Side-chain substitutions in a minibinder against RacP

The target was the RacP protein from Pseudonocardiaceae.

Target sequence: MTTMSRRGLPAHVCGEQVRMALMEARPSALTLAQLVSATKMSLSQVRRGLVYLREVLASQHGTPLIWTPGEGYRLSPELDDLIAYARAQFRRNLTQISRLITATIEPHYSWMPDDDWIRLVREQLGGARATFELLKKLNLDEPVTRLRGPKTARRTRR

Starting minibinder sequence: MDIEIKIKIAKIFRRMSILRYFLAIAQAKKSPPDSEEAIIAKGLAKNYLESYKEFSKKLKELKDER

Predicted starting complex, target first:
Amino acid sequence: MTTMSRRGLPAHVCGEQVRMALMEARPSALTLAQLVSATKMSLSQVRRGLVYLREVLASQHGTPLIWTPGEGYRLSPELDDLIAYARAQFRRNLTQISRLITATIEPHYSWMPDDDWIRLVREQLGGARATFELLKKLNLDEPVTRLRGPKTARRTRR
Amino acid sequence: MDIEIKIKIAKIFRRMSILRYFLAIAQAKKSPPDSEEAIIAKGLAKNYLESYKEFSKKLKELKDER
């Protein structure tokens, strides 16, 4: 068979279609379903495009792909969005590696202190802490967006 | 160390490399143009992007070993 399958659509093509849809939607985000509709690609192709855009196009152009619960995906050139994205993702990654250390690395590999991967983890955690402190410094001069919660809404009236 | 644990570690640190890149870009943008701070931040961004590429290569090698 000489005809290329639609399933073989290159990742960079999928990524470009997703990028164009996100650029047209700005400043609005698009959900996954909205991306399928806007690009006229399959869900699998949209997901492939999102992976490409997140890891290749965004890294090359400094425009991160941001996901917001309830709103979807967007491309944002705003510096505050980039900082907020980095802060949230760093906290998530620190939680992931901390869980891996306590649940798996320490119980099964603590006896190998000179292992190259144990050394890599230590080095990267040192750098991650320095980066987290930089992130906190960048946020000190910016307004902190927060939802105002009800003060006594949970109090009984009786 | 188990190959699946190595893959998890490499994925996390690849992601951290690109986040460090974004933070260095943010530092450069908050700095005056052509300032020493902007130049240093751009150099750090380049280093973190190279680290991202190195972890991407490491992940490919690990997945090929699986």

All structures and binding outcomes described here were computed predictions, and none was measured in an assay.

1. The first mutant changed the binder from F to R at position 13 and Y to L at position 21, both in helix 1. F13 had rested against target I97, V121 and Q124, while Y21 had hydrogen-bonded to the backbone of target S59. The predicted binding outlook was strongly negative, and the starting design remained the parent sequence. No reliable pose emerged. Placing a charge among nonpolar side chains may have been costly, although the two substitutions were not separated.

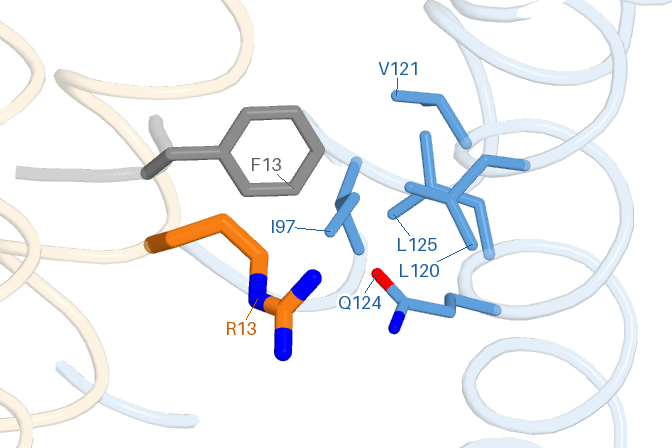
F to R at position 13, with the old side chain gray, the new one orange, and target residues including I97, V121 and Q124 blue. Throughout, dashed lines are the polar contacts of just the one model drawn; the text goes by what most predictions agree on, which may be fewer bonds.

2. Three helix 1 substitutions came together: L to A at position 19, F to Y at position 22 and K to R at position 29. On the target, L19 had touched Y85, A86, Q89 and F90; F22 had met A58, G62, P64 and L82; and K29 had lain against L79. Modelled in complex, this mutant seemed a stronger binder, and it became the parent sequence. A19 relinquished target Y85, which Y22 now contacted, and R29 hydrogen-bonded to the target backbone at G62 and P77. Alanine may have made room for tyrosine, and arginine suits exposed carbonyls, but no substitution could be credited alone.

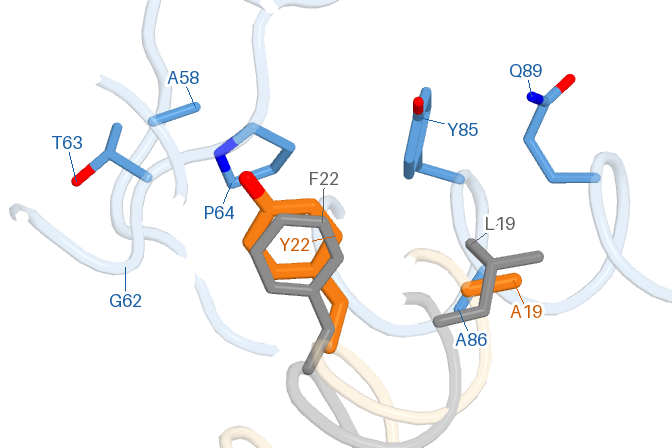
F to Y at position 22 and L to A at position 19, near target G62, P64, Y85 and A86.

3. Helix 1 next received K to W at position 8 and R to H at position 14. K8 had contacted target L100, and R14 had only grazed target E55. One would expect this mutant to bind more weakly than the parent sequence, which was kept. W8 lay against target R99 and L100 and hydrogen-bonded to Q96, whereas H14 found no lasting partner. Removing positive charge near E55 may have outweighed the tryptophan's new contacts.

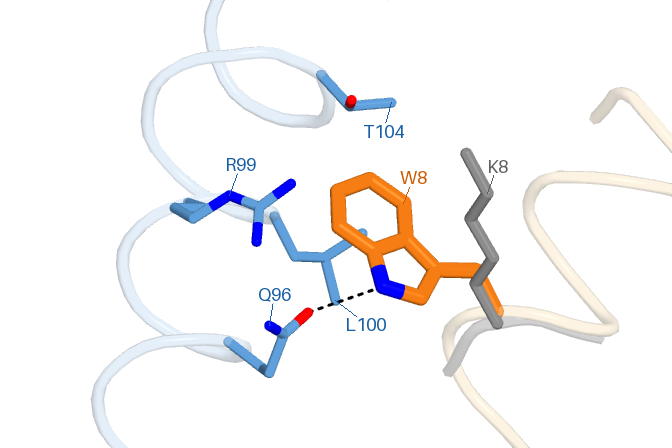
K to W at position 8, beside target Q96, R99, L100 and T104.

4. This mutant combined K to I at position 6 with I to V at position 12, where helix 1 had touched target W117 and target N93, Q96 and I97, respectively. Under these substitutions, interaction was predicted to be strongly disfavoured, and neither was retained. Both new residues kept those partners, but binder M1 and D2 lost target Y109, and binder L62 lost W117. The local contacts did not explain so large a decline.

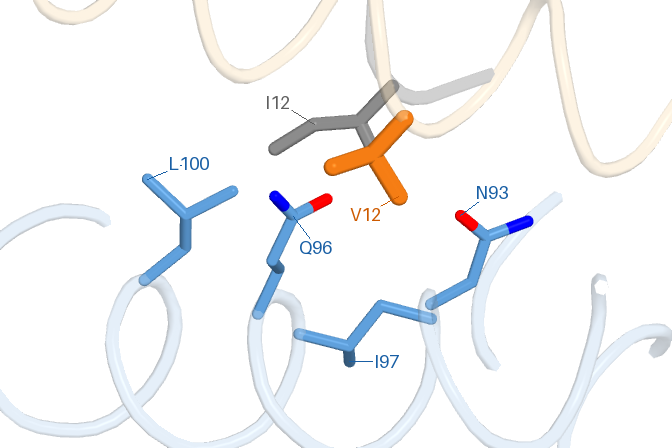
I to V at position 12, with target N93, Q96, I97 and L100.

5. The substitutions were F to Y at position 13 and A to E at position 26, both in helix 1. F13 had sat against target I97, V121 and Q124, and A26 against target I83 and L138. The computed outlook for binding was sharply negative, so the parent sequence stood. The mutant could not be placed on the target with confidence. Each substitution brought a polar group to a largely hydrophobic surface, and either could have been responsible.

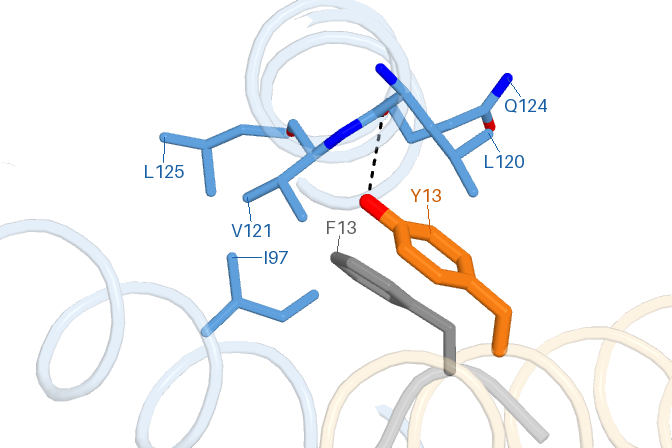
F to Y at position 13, among target I97, L120, V121, Q124 and L125.

6. R to E at position 20 was paired with A to R at position 26. From helix 1, R20 had touched target F90 and hydrogen-bonded to Q124 and T131, while A26 had met target I83 and L138. In the modelled complex the mutant appeared a much weaker binder, and it was discarded. E20 contacted target F90 and A128 without those hydrogen bonds. R26 formed a hydrogen bond to target N139 and a salt bridge to E142. Glutamate probably could not replace arginine's long, hydrogen-donating side chain, though bulk at position 26 may also have hurt.

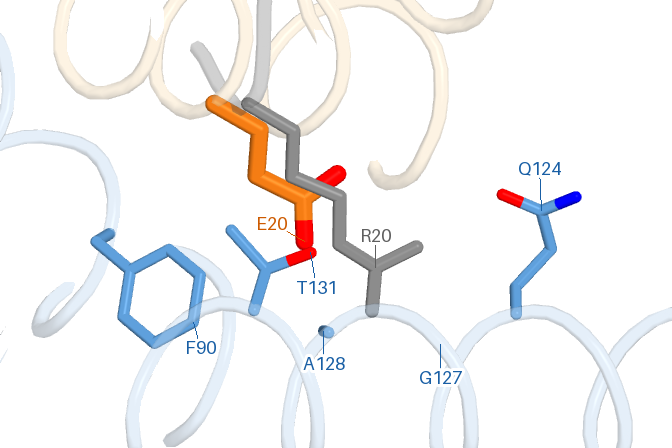
R to E at position 20, near target F90, Q124, A128 and T131.

7. The next mutant carried R to D at position 29 and, in helix 2, Y to N at position 48. R29 had bonded to the target backbone at G62 and P77; Y48 had made no persistent target contact. Weaker binding would be expected than for the parent sequence, which was retained. D29 merely touched target L79. Aspartate cannot donate hydrogen bonds to carbonyls, a plausible cause, although an effect of N48 on the binder's fold was not excluded.

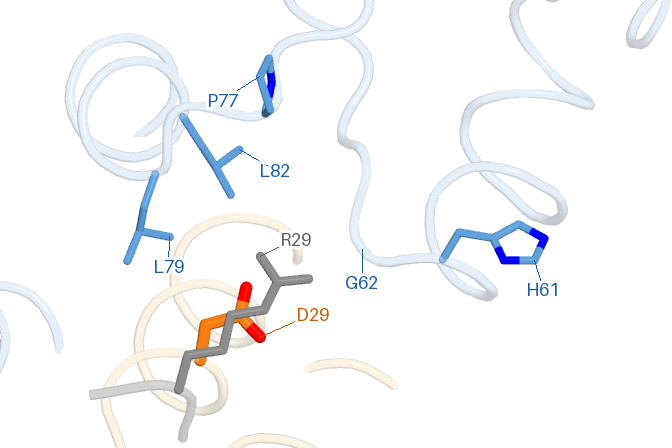
R to D at position 29, with target G62, P77 and L79.

8. Helix 1 was altered by I to R at position 9, R to Y at position 29 and K to Y at position 30. I9 had nestled against target W117 and V121, R29 had bonded to the backbone of target G62 and P77, and K30 had touched target L79 and bonded to the backbone of L138. With these substitutions, the modelled interaction was heavily disfavoured, and all were dropped. No dependable pose was obtained. A buried charge at position 9 and the removal of backbone-binding groups were both possible causes.

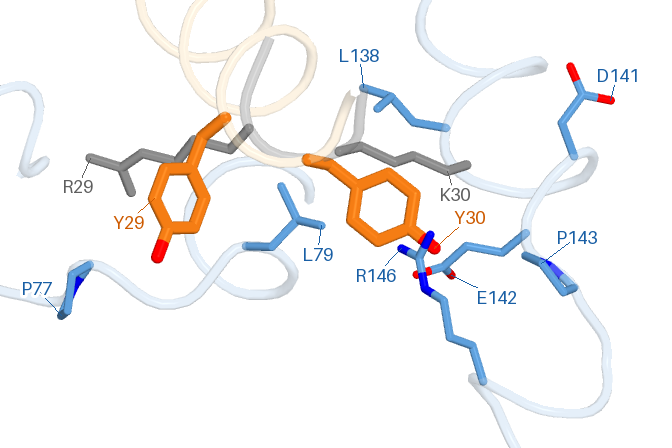
K to Y at position 30 and R to Y at position 29, laid onto the parent sequence's pose near target P77, L79 and L138.

9. D to E at position 2, in the opening loop, accompanied I to N at position 12. The backbone of D2 had bonded to target Y109, and I12 had touched target N93, Q96 and I97. The predicted binding outlook was about neutral, leaving the parent sequence unchanged. E2 preserved the backbone bond, and N12 hydrogen-bonded to target N93. New polar bonding may have offset the loss of hydrophobic surface at position 12.

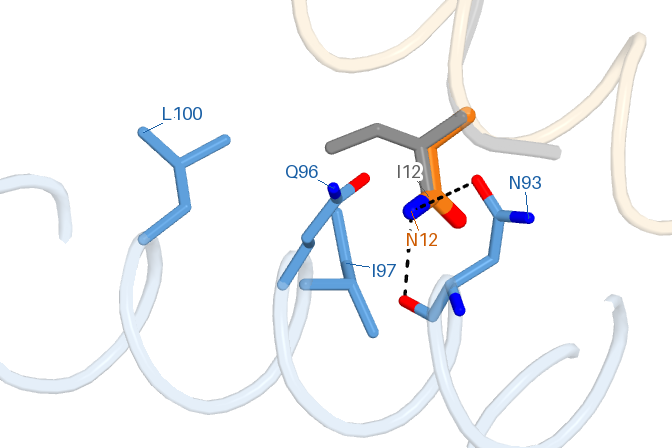
I to N at position 12, beside target N93, Q96 and I97.

10. This mutant joined Y to M at position 22, A to V at position 26 and, in helix 2, F to H at position 55. On the target, Y22 had covered G62, T63, P64 and Y85; A26 had met I83 and L138; and F55 had touched L120 and Q124. Modelled with the target, it seemed a weaker binder and was set aside. M22 kept only P64 and Y85, V26 contacted target L79, L82 and I83, and H55 had no stable partner. Reduced aromatic packing was a likely contributor.

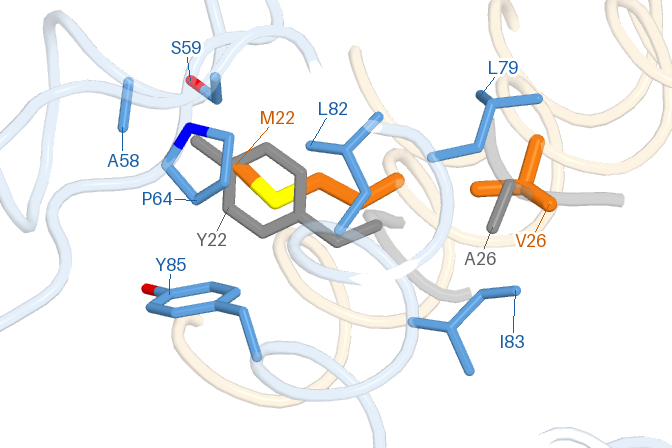
Y to M at position 22 and A to V at position 26, near target P64, L79, I83 and Y85.

11. The substitutions were I to L at position 12, R to D at position 15 and R to H at position 20, all in helix 1. I12 had contacted target N93, Q96 and I97, while R15 had hydrogen-bonded to target N93 and Q96, and R20 to target Q124 and T131. One would expect looser binding from this mutant, and the parent sequence was kept. L12 lost N93, D15 bonded to it only through its own backbone, and H20 touched only target F90. The missing arginine hydrogen bonds offered the simplest explanation.

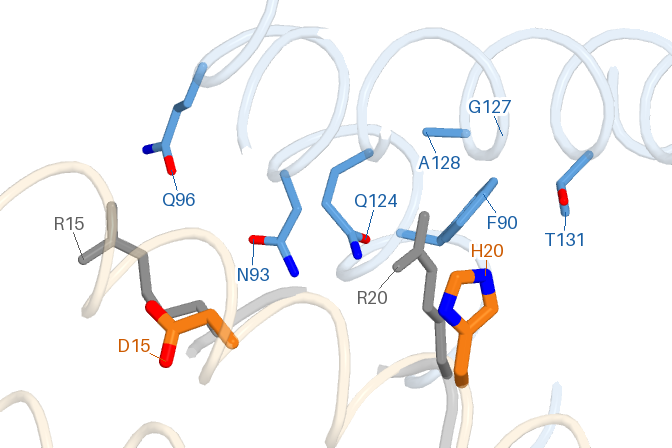
R to H at position 20 and R to D at position 15, with target F90, N93, Q96, Q124 and T131.

12. I to H at position 12 was tested alone, replacing the side chain that lay against target N93, Q96 and I97. Under this substitution, interaction was predicted to be essentially unaffected, and the parent sequence stayed. H12 hydrogen-bonded to N93 while still touching Q96 and I97. This partly polar site apparently accepted a hydrogen-bonding residue about as readily as isoleucine.

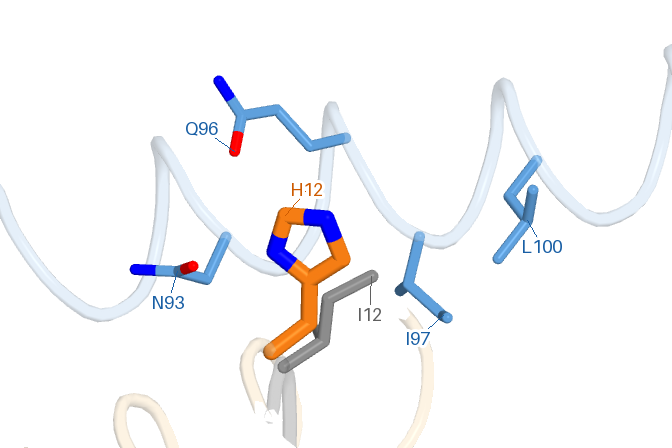
I to H at position 12, among target N93, Q96, I97 and L100.

13. I to L at position 9 altered a residue that had rested on target W117 and V121. The computed binding outlook was negative, and leucine was not adopted. L9 kept both partners and also reached target L100 and I105, while binder L23 lost target L134 and binder F55 lost target Q124. The different branching may have shifted the binder's seating, so that wider local contact did not mean a better overall fit.

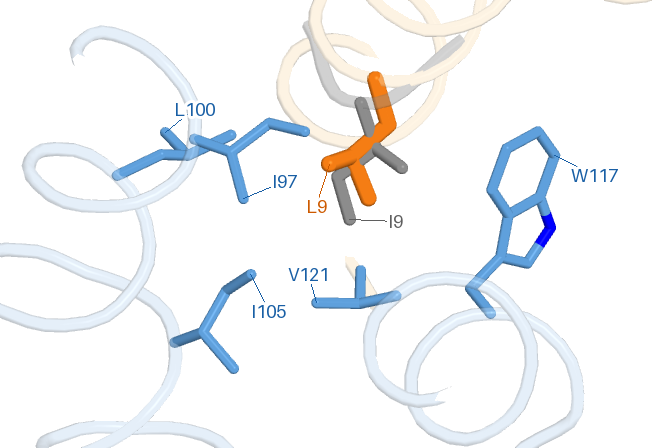
I to L at position 9, near target L100, I105, W117 and V121.

14. I to V at position 5 shortened a helix 1 residue that had touched target T104. In the modelled complex, the mutant seemed little different as a binder, and the parent sequence was retained. V5 still met T104, suggesting that the extra methyl group of isoleucine contributed little.

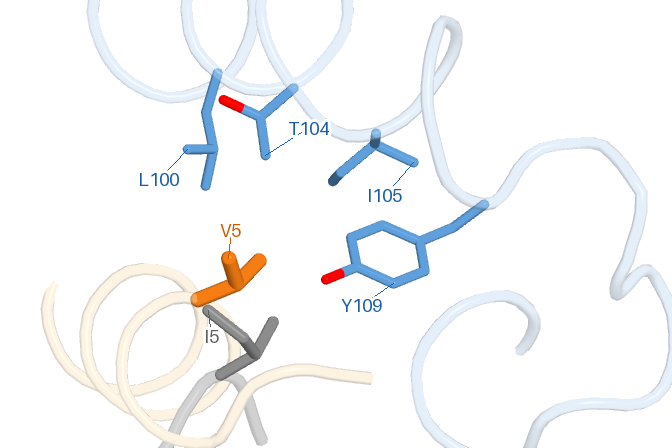
I to V at position 5, with target L100, T104, I105 and Y109.

15. R to K at position 14 replaced the helix 1 arginine that had only brushed target E55. This mutant would be expected to bind more tightly, and it became the parent sequence. K14 formed a salt bridge with E55. Elsewhere, binder M16 gained target L94, R20 settled against target T131, and Y22 bonded to the backbone of target S59. Since charge was conserved, the shorter lysine probably positioned it better.

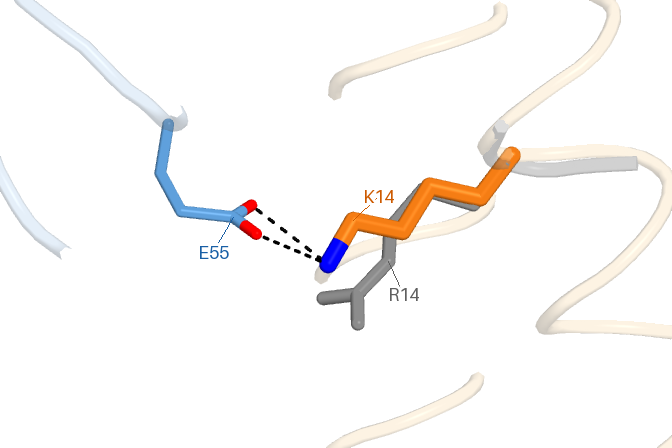
R to K at position 14, beside target E55.

16. The next mutant combined F to S at position 13, Y to A at position 22 and, in helix 2, L to T at position 49. F13 had contacted target I97, V121 and Q124. Y22 had covered target G62, T63, P64, L82 and Y85 and bonded to the backbone of S59, a residue that binder L49 scarcely reached. With these substitutions, interaction was predicted to be disfavoured, and none was kept. S13 retained only Q124, A22 only Y85, and T49 had no consistent contact. Removing both rings probably left hydrophobic surface uncovered.

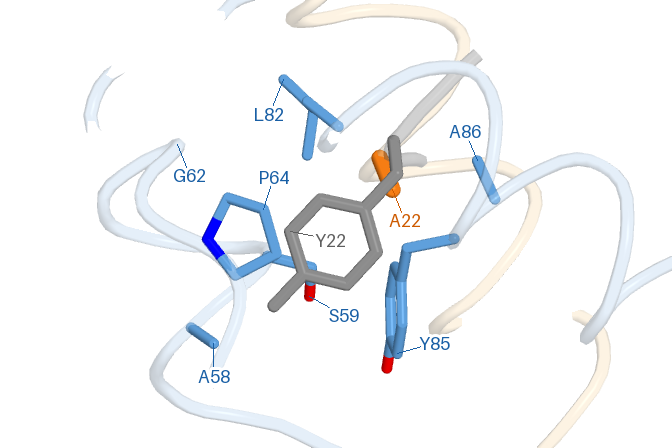
Y to A at position 22, near target S59, G62, P64, L82 and Y85.

17. I to H at position 12 was combined with I to Q at position 18, also in helix 1. I12 had touched target N93, Q96 and I97, whereas I18 had made only glancing contact with target S59. The predicted binding outlook was positive, and both substitutions entered the parent sequence. H12 again bonded to N93, and Q18 hydrogen-bonded to target Q89 and the backbone of target R54. Because H12 alone had been neutral, albeit in an earlier parent sequence, the bridging glutamine was the likelier source of the gain.

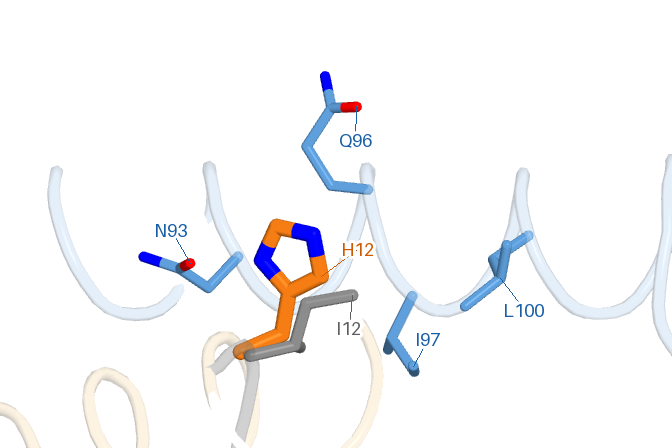
I to H at position 12, with target N93, Q96 and I97.

18. M to F at position 16 changed a helix 1 residue lying against target F90, N93 and L94. Modelled in complex, the mutant appeared a weaker binder, and methionine was kept. F16 held those contacts and added target I97, but binder A19 lost target A86, and binder R29 exchanged its bond to the backbone of target G62 for one to P77. The rigid ring may have displaced the helix where flexible methionine could adapt.

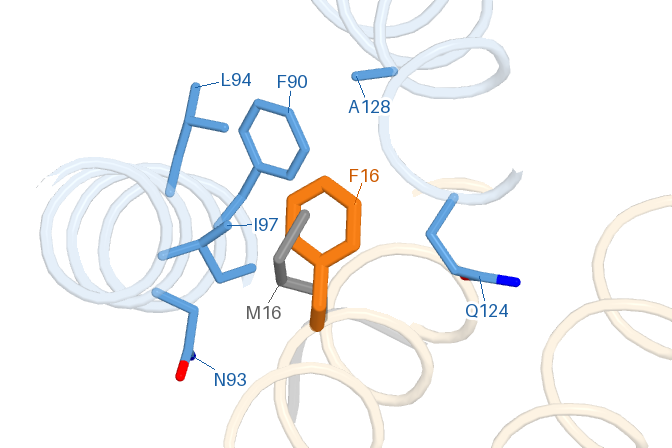
M to F at position 16, among target F90, N93, L94 and I97.

The best design overall was mutant 17, which had a confidently modelled interface and was predicted to bind far better than the starting design. It carried I to H at position 12, R to K at 14, I to Q at 18, L to A at 19, F to Y at 22 and K to R at 29.

Final sequence: MDIEIKIKIAKHFKRMSQARYYLAIAQARKSPPDSEEAIIAKGLAKNYLESYKEFSKKLKELKDER

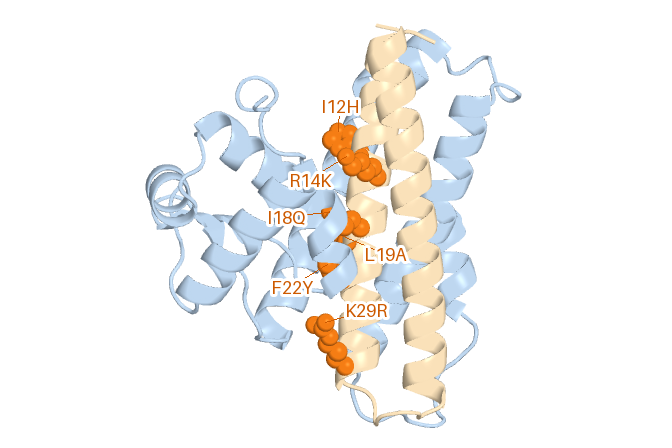
The whole final complex, with the target pale blue, the binder pale orange and side chains that differ from the start as orange spheres.

Taken together, the predictions favoured an interface carried by a closely fitted hydrophobic face on binder helix 1. This comprised isoleucine at position 9 against target W117 and V121, phenylalanine at 13 against I97 and V121, methionine at 16 against F90 and L94, and an aromatic ring at 22 against P64 and Y85. Small alanines occupied positions 19 and 26, and F55 in binder helix 2 added contact with target L120.

Around this face, the predictions favoured polar side chains that reached specific target partners: lysine at position 14 for E55, glutamine at 18 for R54 and Q89, arginine at 20 for T131, and arginine at 29 for the backbone near G62. Position 12 tolerated histidine or asparagine, and positions 2 and 5 accepted conservative substitutions.

Leucine at position 9 and phenylalanine at 16 were each disfavoured despite wider local contact. Less certainly, because the substitutions came in combination, the predictions argued against charge at positions 9, 13 or 26, added bulk at 26, acidic residues at 15, 20 or 29, and removal of the aromatic rings at 13 and 22.